Engineer: How does this 81-residue minibinder sit on its target, 30S ribosomal protein S9 from the Parcubacteria group?

Target: MPEQKQTYVTAVGRRKTASARVKLTPAKENSVTVNGQSAREYFKTSERESITGDAFKAGEWKNNYEVQARVKGGGVAAQAVAVRHAISRAITQMEEGSRPALKAAGFLKRDPRAVERKKPGLRKARKSPQWSKR

Starting design: PSIAELAAARDIIEDLWSEAVKNGDAEAFVEAMRQRDTPAYRQAMREDIVFYKGVVKHSKVEYTREYAREGIRLMEELLAQ

Folding the sequences together gives this model.
Amino acid sequence: MPEQKQTYVTAVGRRKTASARVKLTPAKENSVTVNGQSAREYFKTSERESITGDAFKAGEWKNNYEVQARVKGGGVAAQAVAVRHAISRAITQMEEGSRPALKAAGFLKRDPRAVERKKPGLRKARKSPQWSKR
Amino acid sequence: PSIAELAAARDIIEDLWSEAVKNGDAEAFVEAMRQRDTPAYRQAMREDIVFYKGVVKHSKVEYTREYAREGIRLMEELLAQ
């Protein structure tokens, strides 16, 4: 059995052509780093920085989380929204019952459906439409 | 390396490293990266080192810091070859 010292979850978020991959780890206080920088350093403006913290405010979670985000693609504004999407999806994995609040805030909107449009005649659609495991 | 090659290499390195940590098997990561000694993977490792140094600087979680420090050490050794 592999040894694991700490529980964490990962998730991917998207906005336009931007994508974000995050790791959420329980911590003493909420924080977000992006591409190895603080969210303030990376995003420069308080507006974009505050977007990355929106999911923490969407409900009363049992834990605070340290978030390590890696973003790519799109512009910085889209990247901030992608981070929020990724954090929101990760919170649904860590906090039971978190989905209604995150959904009501609009933070779980994303590209859903994965499998519903398959390429005709090429090869069977690969992989059940699952992103977080499998 | 192209932008696409670099992005793909970064995703693969992340998956390999996280699996190695999960399994407690850093040697599996090293061997997998030795099989991928290309300019794209070397550049992706340089970028990951910068990224993980930022993680060490900002993280207050012991596990996260150790995850990042070990990744830095291994990738620096691989790049020195």

Analyst: All structures and binding outcomes here come from computation, not measurement. On binder helix 1, D11 and D15 form salt bridges with target K72 and R21. On helix 3, D48 pairs with target R70, while F51, V55 and H58 rest against the target. Binder S59, in the following loop, and T64, on helix 4, hydrogen-bond to target E66.

Engineer: How does the binder fare with A7L/S18K/F51E?

Analyst: It ranks lower. No reliable pose emerges to replace F51's packing against target N35, G36 and R70, and the two helix 1 substitutions could equally be responsible.

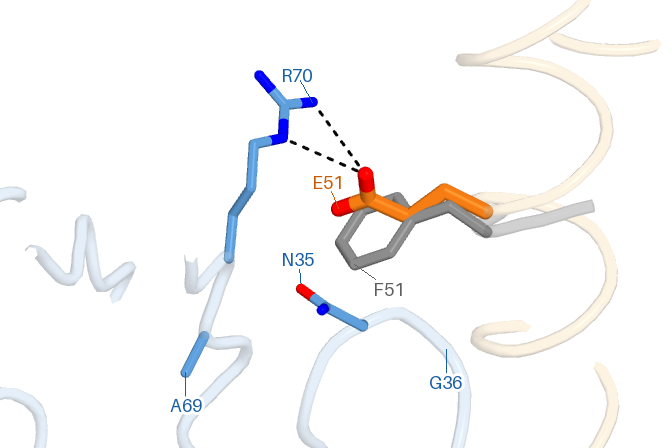
F51E near target N35, G36 and R70, with the old side chain gray, the new one orange and target residues blue. Each close-up shows one of several predicted models, with close polar atoms joined by dashes; some don't hold up in repeat predictions, and the text doesn't count them.

Engineer: And N23R/H58N?

Analyst: Inferior by the score. Binder N23 has no lasting contact, while H58 lies against target T33 and Q37. The mutant's placement is uncertain, so its contacts offer no explanation.

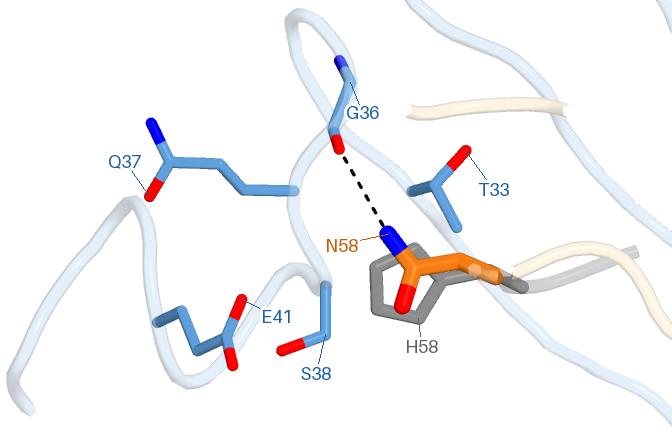
H58N near target T33, G36 and Q37.

Engineer: What about K22R/Y67G?

Analyst: It ranks far lower, with no dependable pose. Binder K22 and Y67 only graze target Q4 and K23. Glycine may destabilize helix 4, but that is an inference.

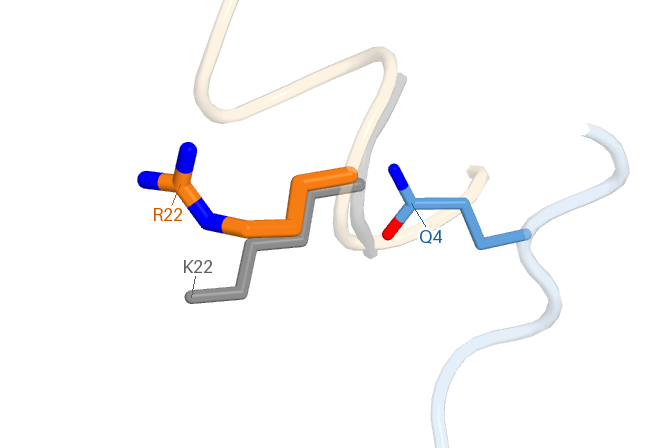
K22R near target Q4, with the mutant laid onto the earlier design's pose.

Engineer: What does F51Q do?

Analyst: It ranks higher and becomes the working design. Glutamine keeps only the target N35 contact, perhaps suiting that polar patch better than a ring. Binder R10 gains a backbone hydrogen bond to target R70 and E14 packs against target R21, though binder H58, K60 and V61 lose contacts.

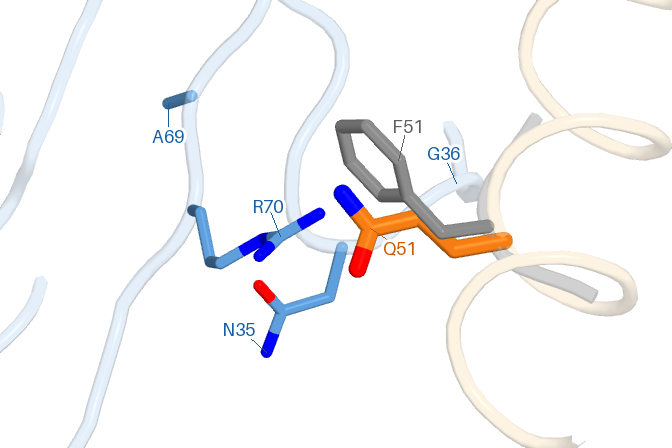
F51Q near target N35, G36 and R70.

Engineer: What comes of N23R/Q51Y/V55T?

Analyst: The mutant is inferior by the score. Tyrosine reaches target R70 as well as N35, and threonine adds a hydrogen bond to target Q68. But binder R10 loses its backbone bond, and R23 finds no stable partner. No single cause stands out.

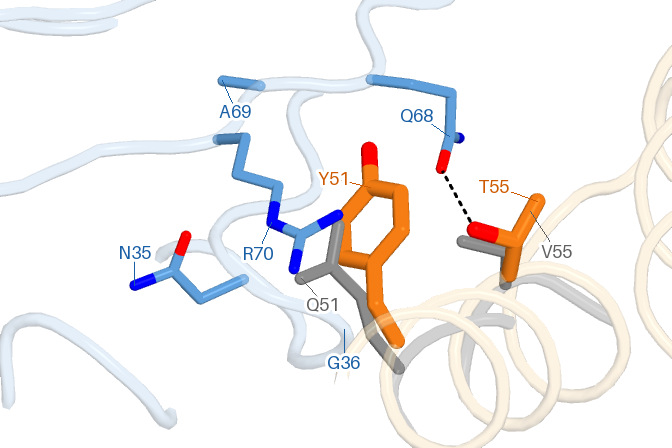
Q51Y/V55T near target N35, Q68 and R70.

Engineer: And V55T/Y63F/E66A?

Analyst: Superior by the score, so all three carry forward. Threonine, close to valine in shape, keeps the packing on target Q68 and adds a hydrogen bond. Binder F63 adds target E3 to tyrosine's contacts with P2, Q6 and Y8, while binder A66 still touches target P2. The credit can't be divided.

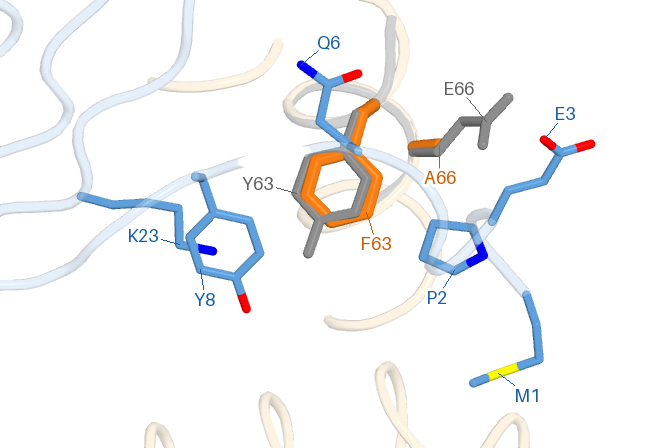
Y63F/E66A near target P2, E3, Q6 and Y8.

Engineer: How does E14Q compare?

Analyst: It ranks lower. Glutamine keeps the packing against target R21 and even adds a hydrogen bond, while binder F63 loses target E3. Removing a negative charge beside arginine plausibly costs more than that bond returns.

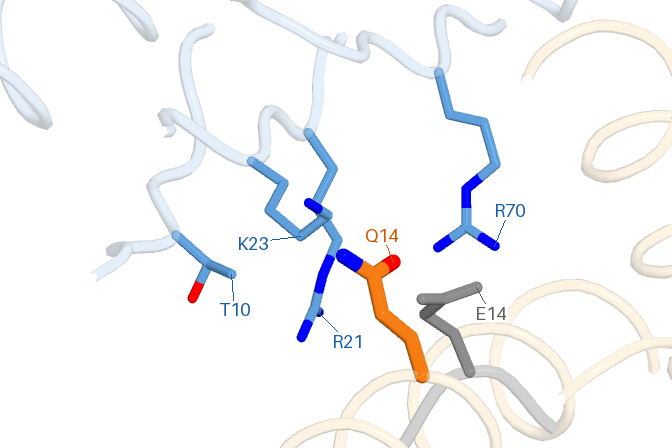
E14Q near target R21, K23 and R70.

Engineer: What about A66R/G71L?

Analyst: By the score, it is inferior. Arginine retains the target P2 contact and hydrogen-bonds to the backbone of target M1. Binder position 71 stays clear of the target with either residue. These contacts don't explain the drop.

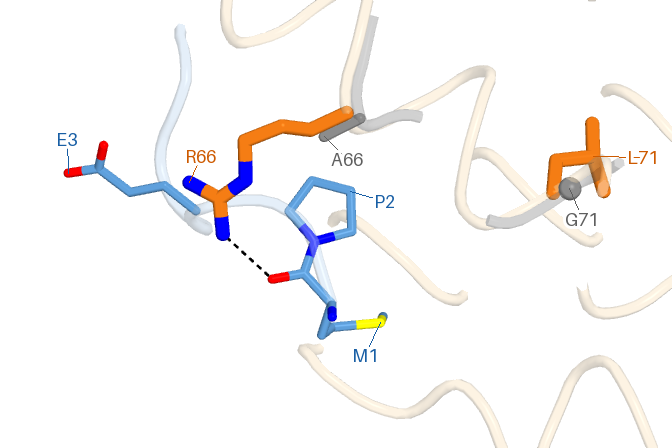
A66R/G71L with target M1, P2 and E3.

Engineer: And H58N alone?

Analyst: That ranks below the working design. Asparagine trades histidine's packing against target Q37 for a hydrogen bond to the backbone of target G36. The ring's broader surface may suit this loop better.

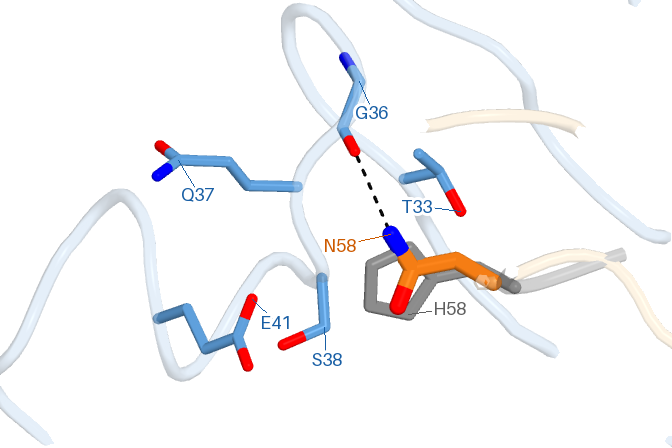
H58N near target G36, Q37 and S38.

Engineer: What happens with D11V?

Analyst: It is far inferior by the score. Aspartate bridges to target R21 and K72, whereas uncharged valine merely brushes R21 and R70. This basic patch appears to need a negative partner.

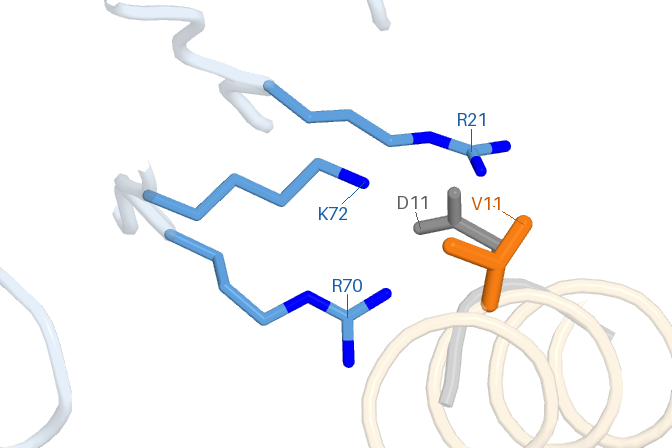
D11V near target R21, R70 and K72.

Engineer: How about A7D?

Analyst: It ranks higher and joins the working design. Alanine hardly reaches target K72, while aspartate packs against it. Opposite charges probably help, although no salt bridge is predicted.

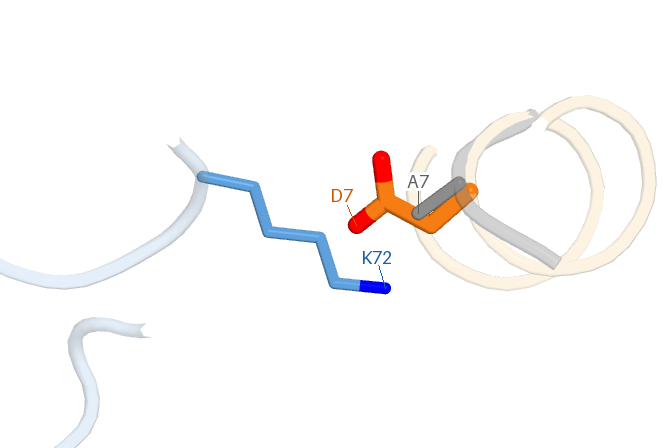
A7D near target K72, with the old binder laid onto the new pose.

Engineer: And E19L?

Analyst: It ranks about level, so E19 stays. Neither side chain keeps a contact at this helix 1 position, which fits the lack of effect.

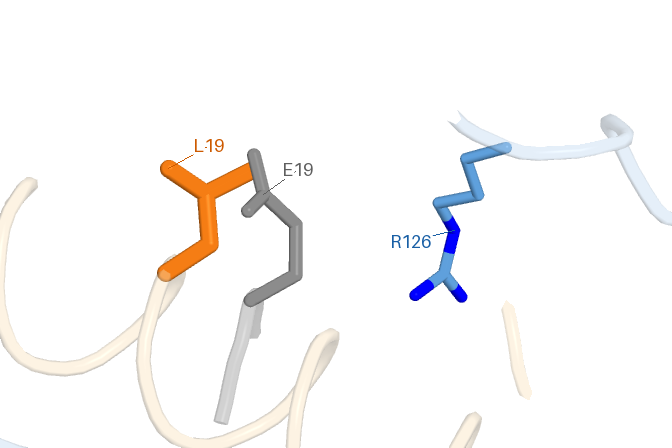
E19L with target R126.

Engineer: Where does S18D/K22R land?

Analyst: It is superior by the score, and both are kept. Serine and lysine only skim target Y8 and Q4. Their replacements both pack on Y8, aspartate hydrogen-bonding to it and arginine to its backbone. Binder E14 gains salt bridges with target R21 and R70, though D11 loses its bridge to R21. K22R also appears in the far lower-ranked Y67G mutant, so its own contribution is unsettled.

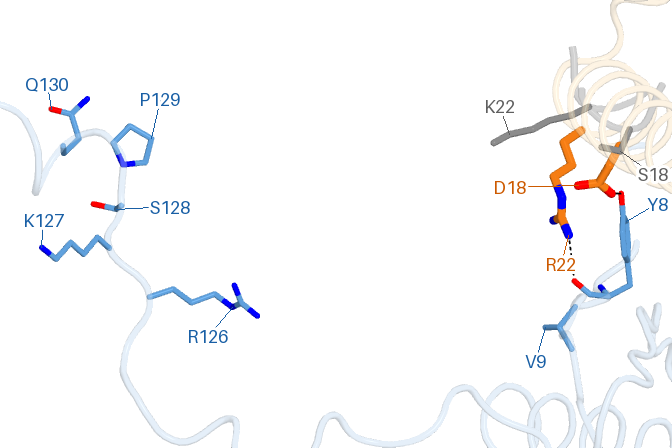
S18D/K22R with target Y8, V9 and R126 through Q130.

Engineer: What does R10W/F63Y give?

Analyst: A far lower rank. Tryptophan still packs on target R70 and removes a like-charge pairing, while tyrosine exchanges target E3 for Q4. Binder D11 shifts a salt bridge from target R70 to R21, and E14 loses its bridge to R21. That rearrangement may be the cost.

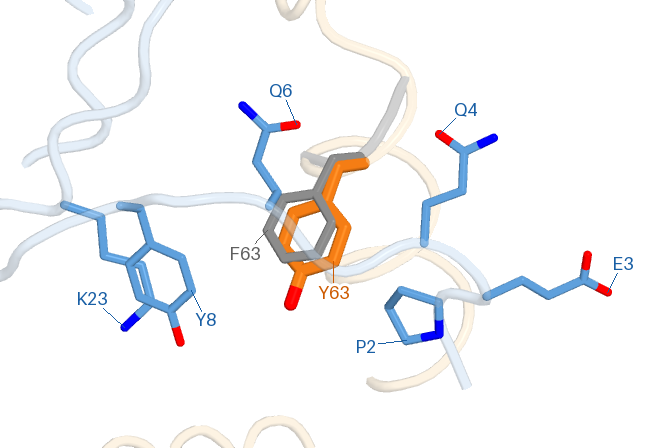
F63Y near target P2, E3, Q4, Q6 and Y8.

Engineer: And R10Y/G24Q/S59Y?

Analyst: Far inferior by the score, and without a trustworthy pose. In the working design, R10 lies against target R70, loop residue G24 grazes target M1 and Q4, and S59 hydrogen-bonds to target E66. Any of these larger side chains might disturb the fit.

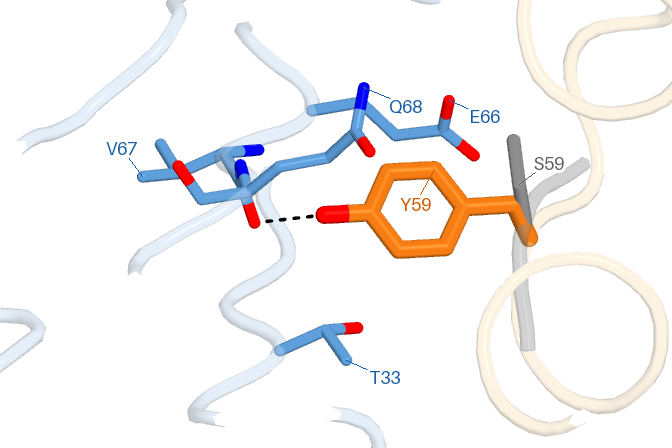
S59Y near target T33, E66 and Q68.

Engineer: How does R10M/D18M/T64Y do?

Analyst: It ranks far lower. Binder M10 gains a backbone bond to target R70, and M18 and Y64 reach additional residues, including target K23. Yet binder positions 18 and 22 lose their hydrogen bonds to target Y8, and tyrosine swaps threonine's bond to target E66 for one to the T25 backbone. Wider contact apparently doesn't compensate.

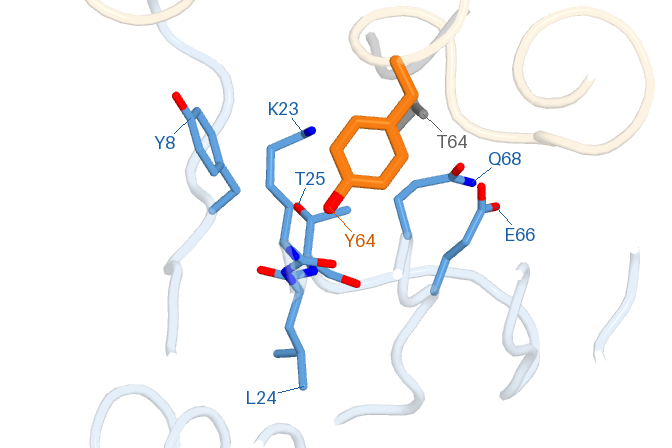
T64Y near target K23, T25, E66 and Q68.

Engineer: What about S59H/T64E?

Analyst: It is far inferior by the score, with no convincing placement. Both original hydroxyl residues hydrogen-bond to target E66. Replacing them, one with a glutamate that could repel E66, plausibly undoes that anchor.

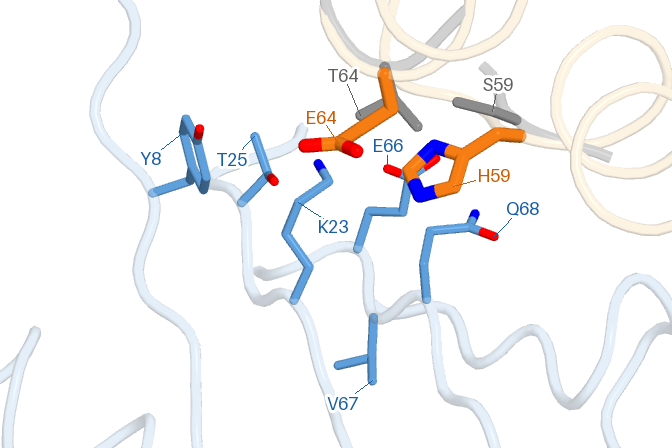
S59H/T64E near target E66 and Q68, with the mutant laid onto the earlier design's pose.

Engineer: Which design is best overall?

Analyst: The one carrying A7D/S18D/K22R/F51Q/V55T/Y63F/E66A. It ranks far above the start, and its interface is predicted with confidence.

Final design: PSIAELDAARDIIEDLWDEAVRNGDAEAFVEAMRQRDTPAYRQAMREDIVQYKGTVKHSKVEFTRAYAREGIRLMEELLAQ

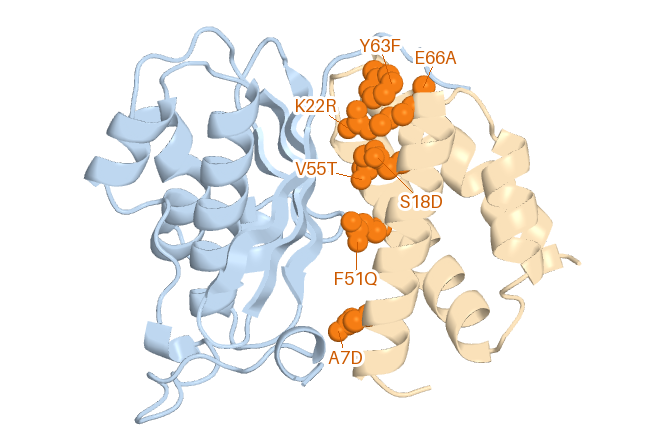
The whole final complex, with the target pale blue, the binder pale orange and side chains that differ from the start as orange spheres.

Engineer: What does this target want from a binder?

Analyst: The predictions favor an acidic face on helix 1, with binder D7, D11, E14 and D15 meeting target R21, R70 and K72. Binder D18 and R22 together hold target Y8. On helix 3, they favor glutamine at 51 and histidine at 58. Binder T55 against target Q68, F63 against the target's N-terminal stretch and a small A66 are supported as a group. The small hydroxyl residues S59 and T64 suit target E66.

They disfavor neutralizing binder positions 11 or 14 and, less certainly, enlarging 59 or 64. Every mutant replacing binder R10 ranks far lower despite its like charge with target R70, though each carries other substitutions. An added hydrogen bond is no guarantee of stronger predicted binding when it costs a charge or a well-placed ring.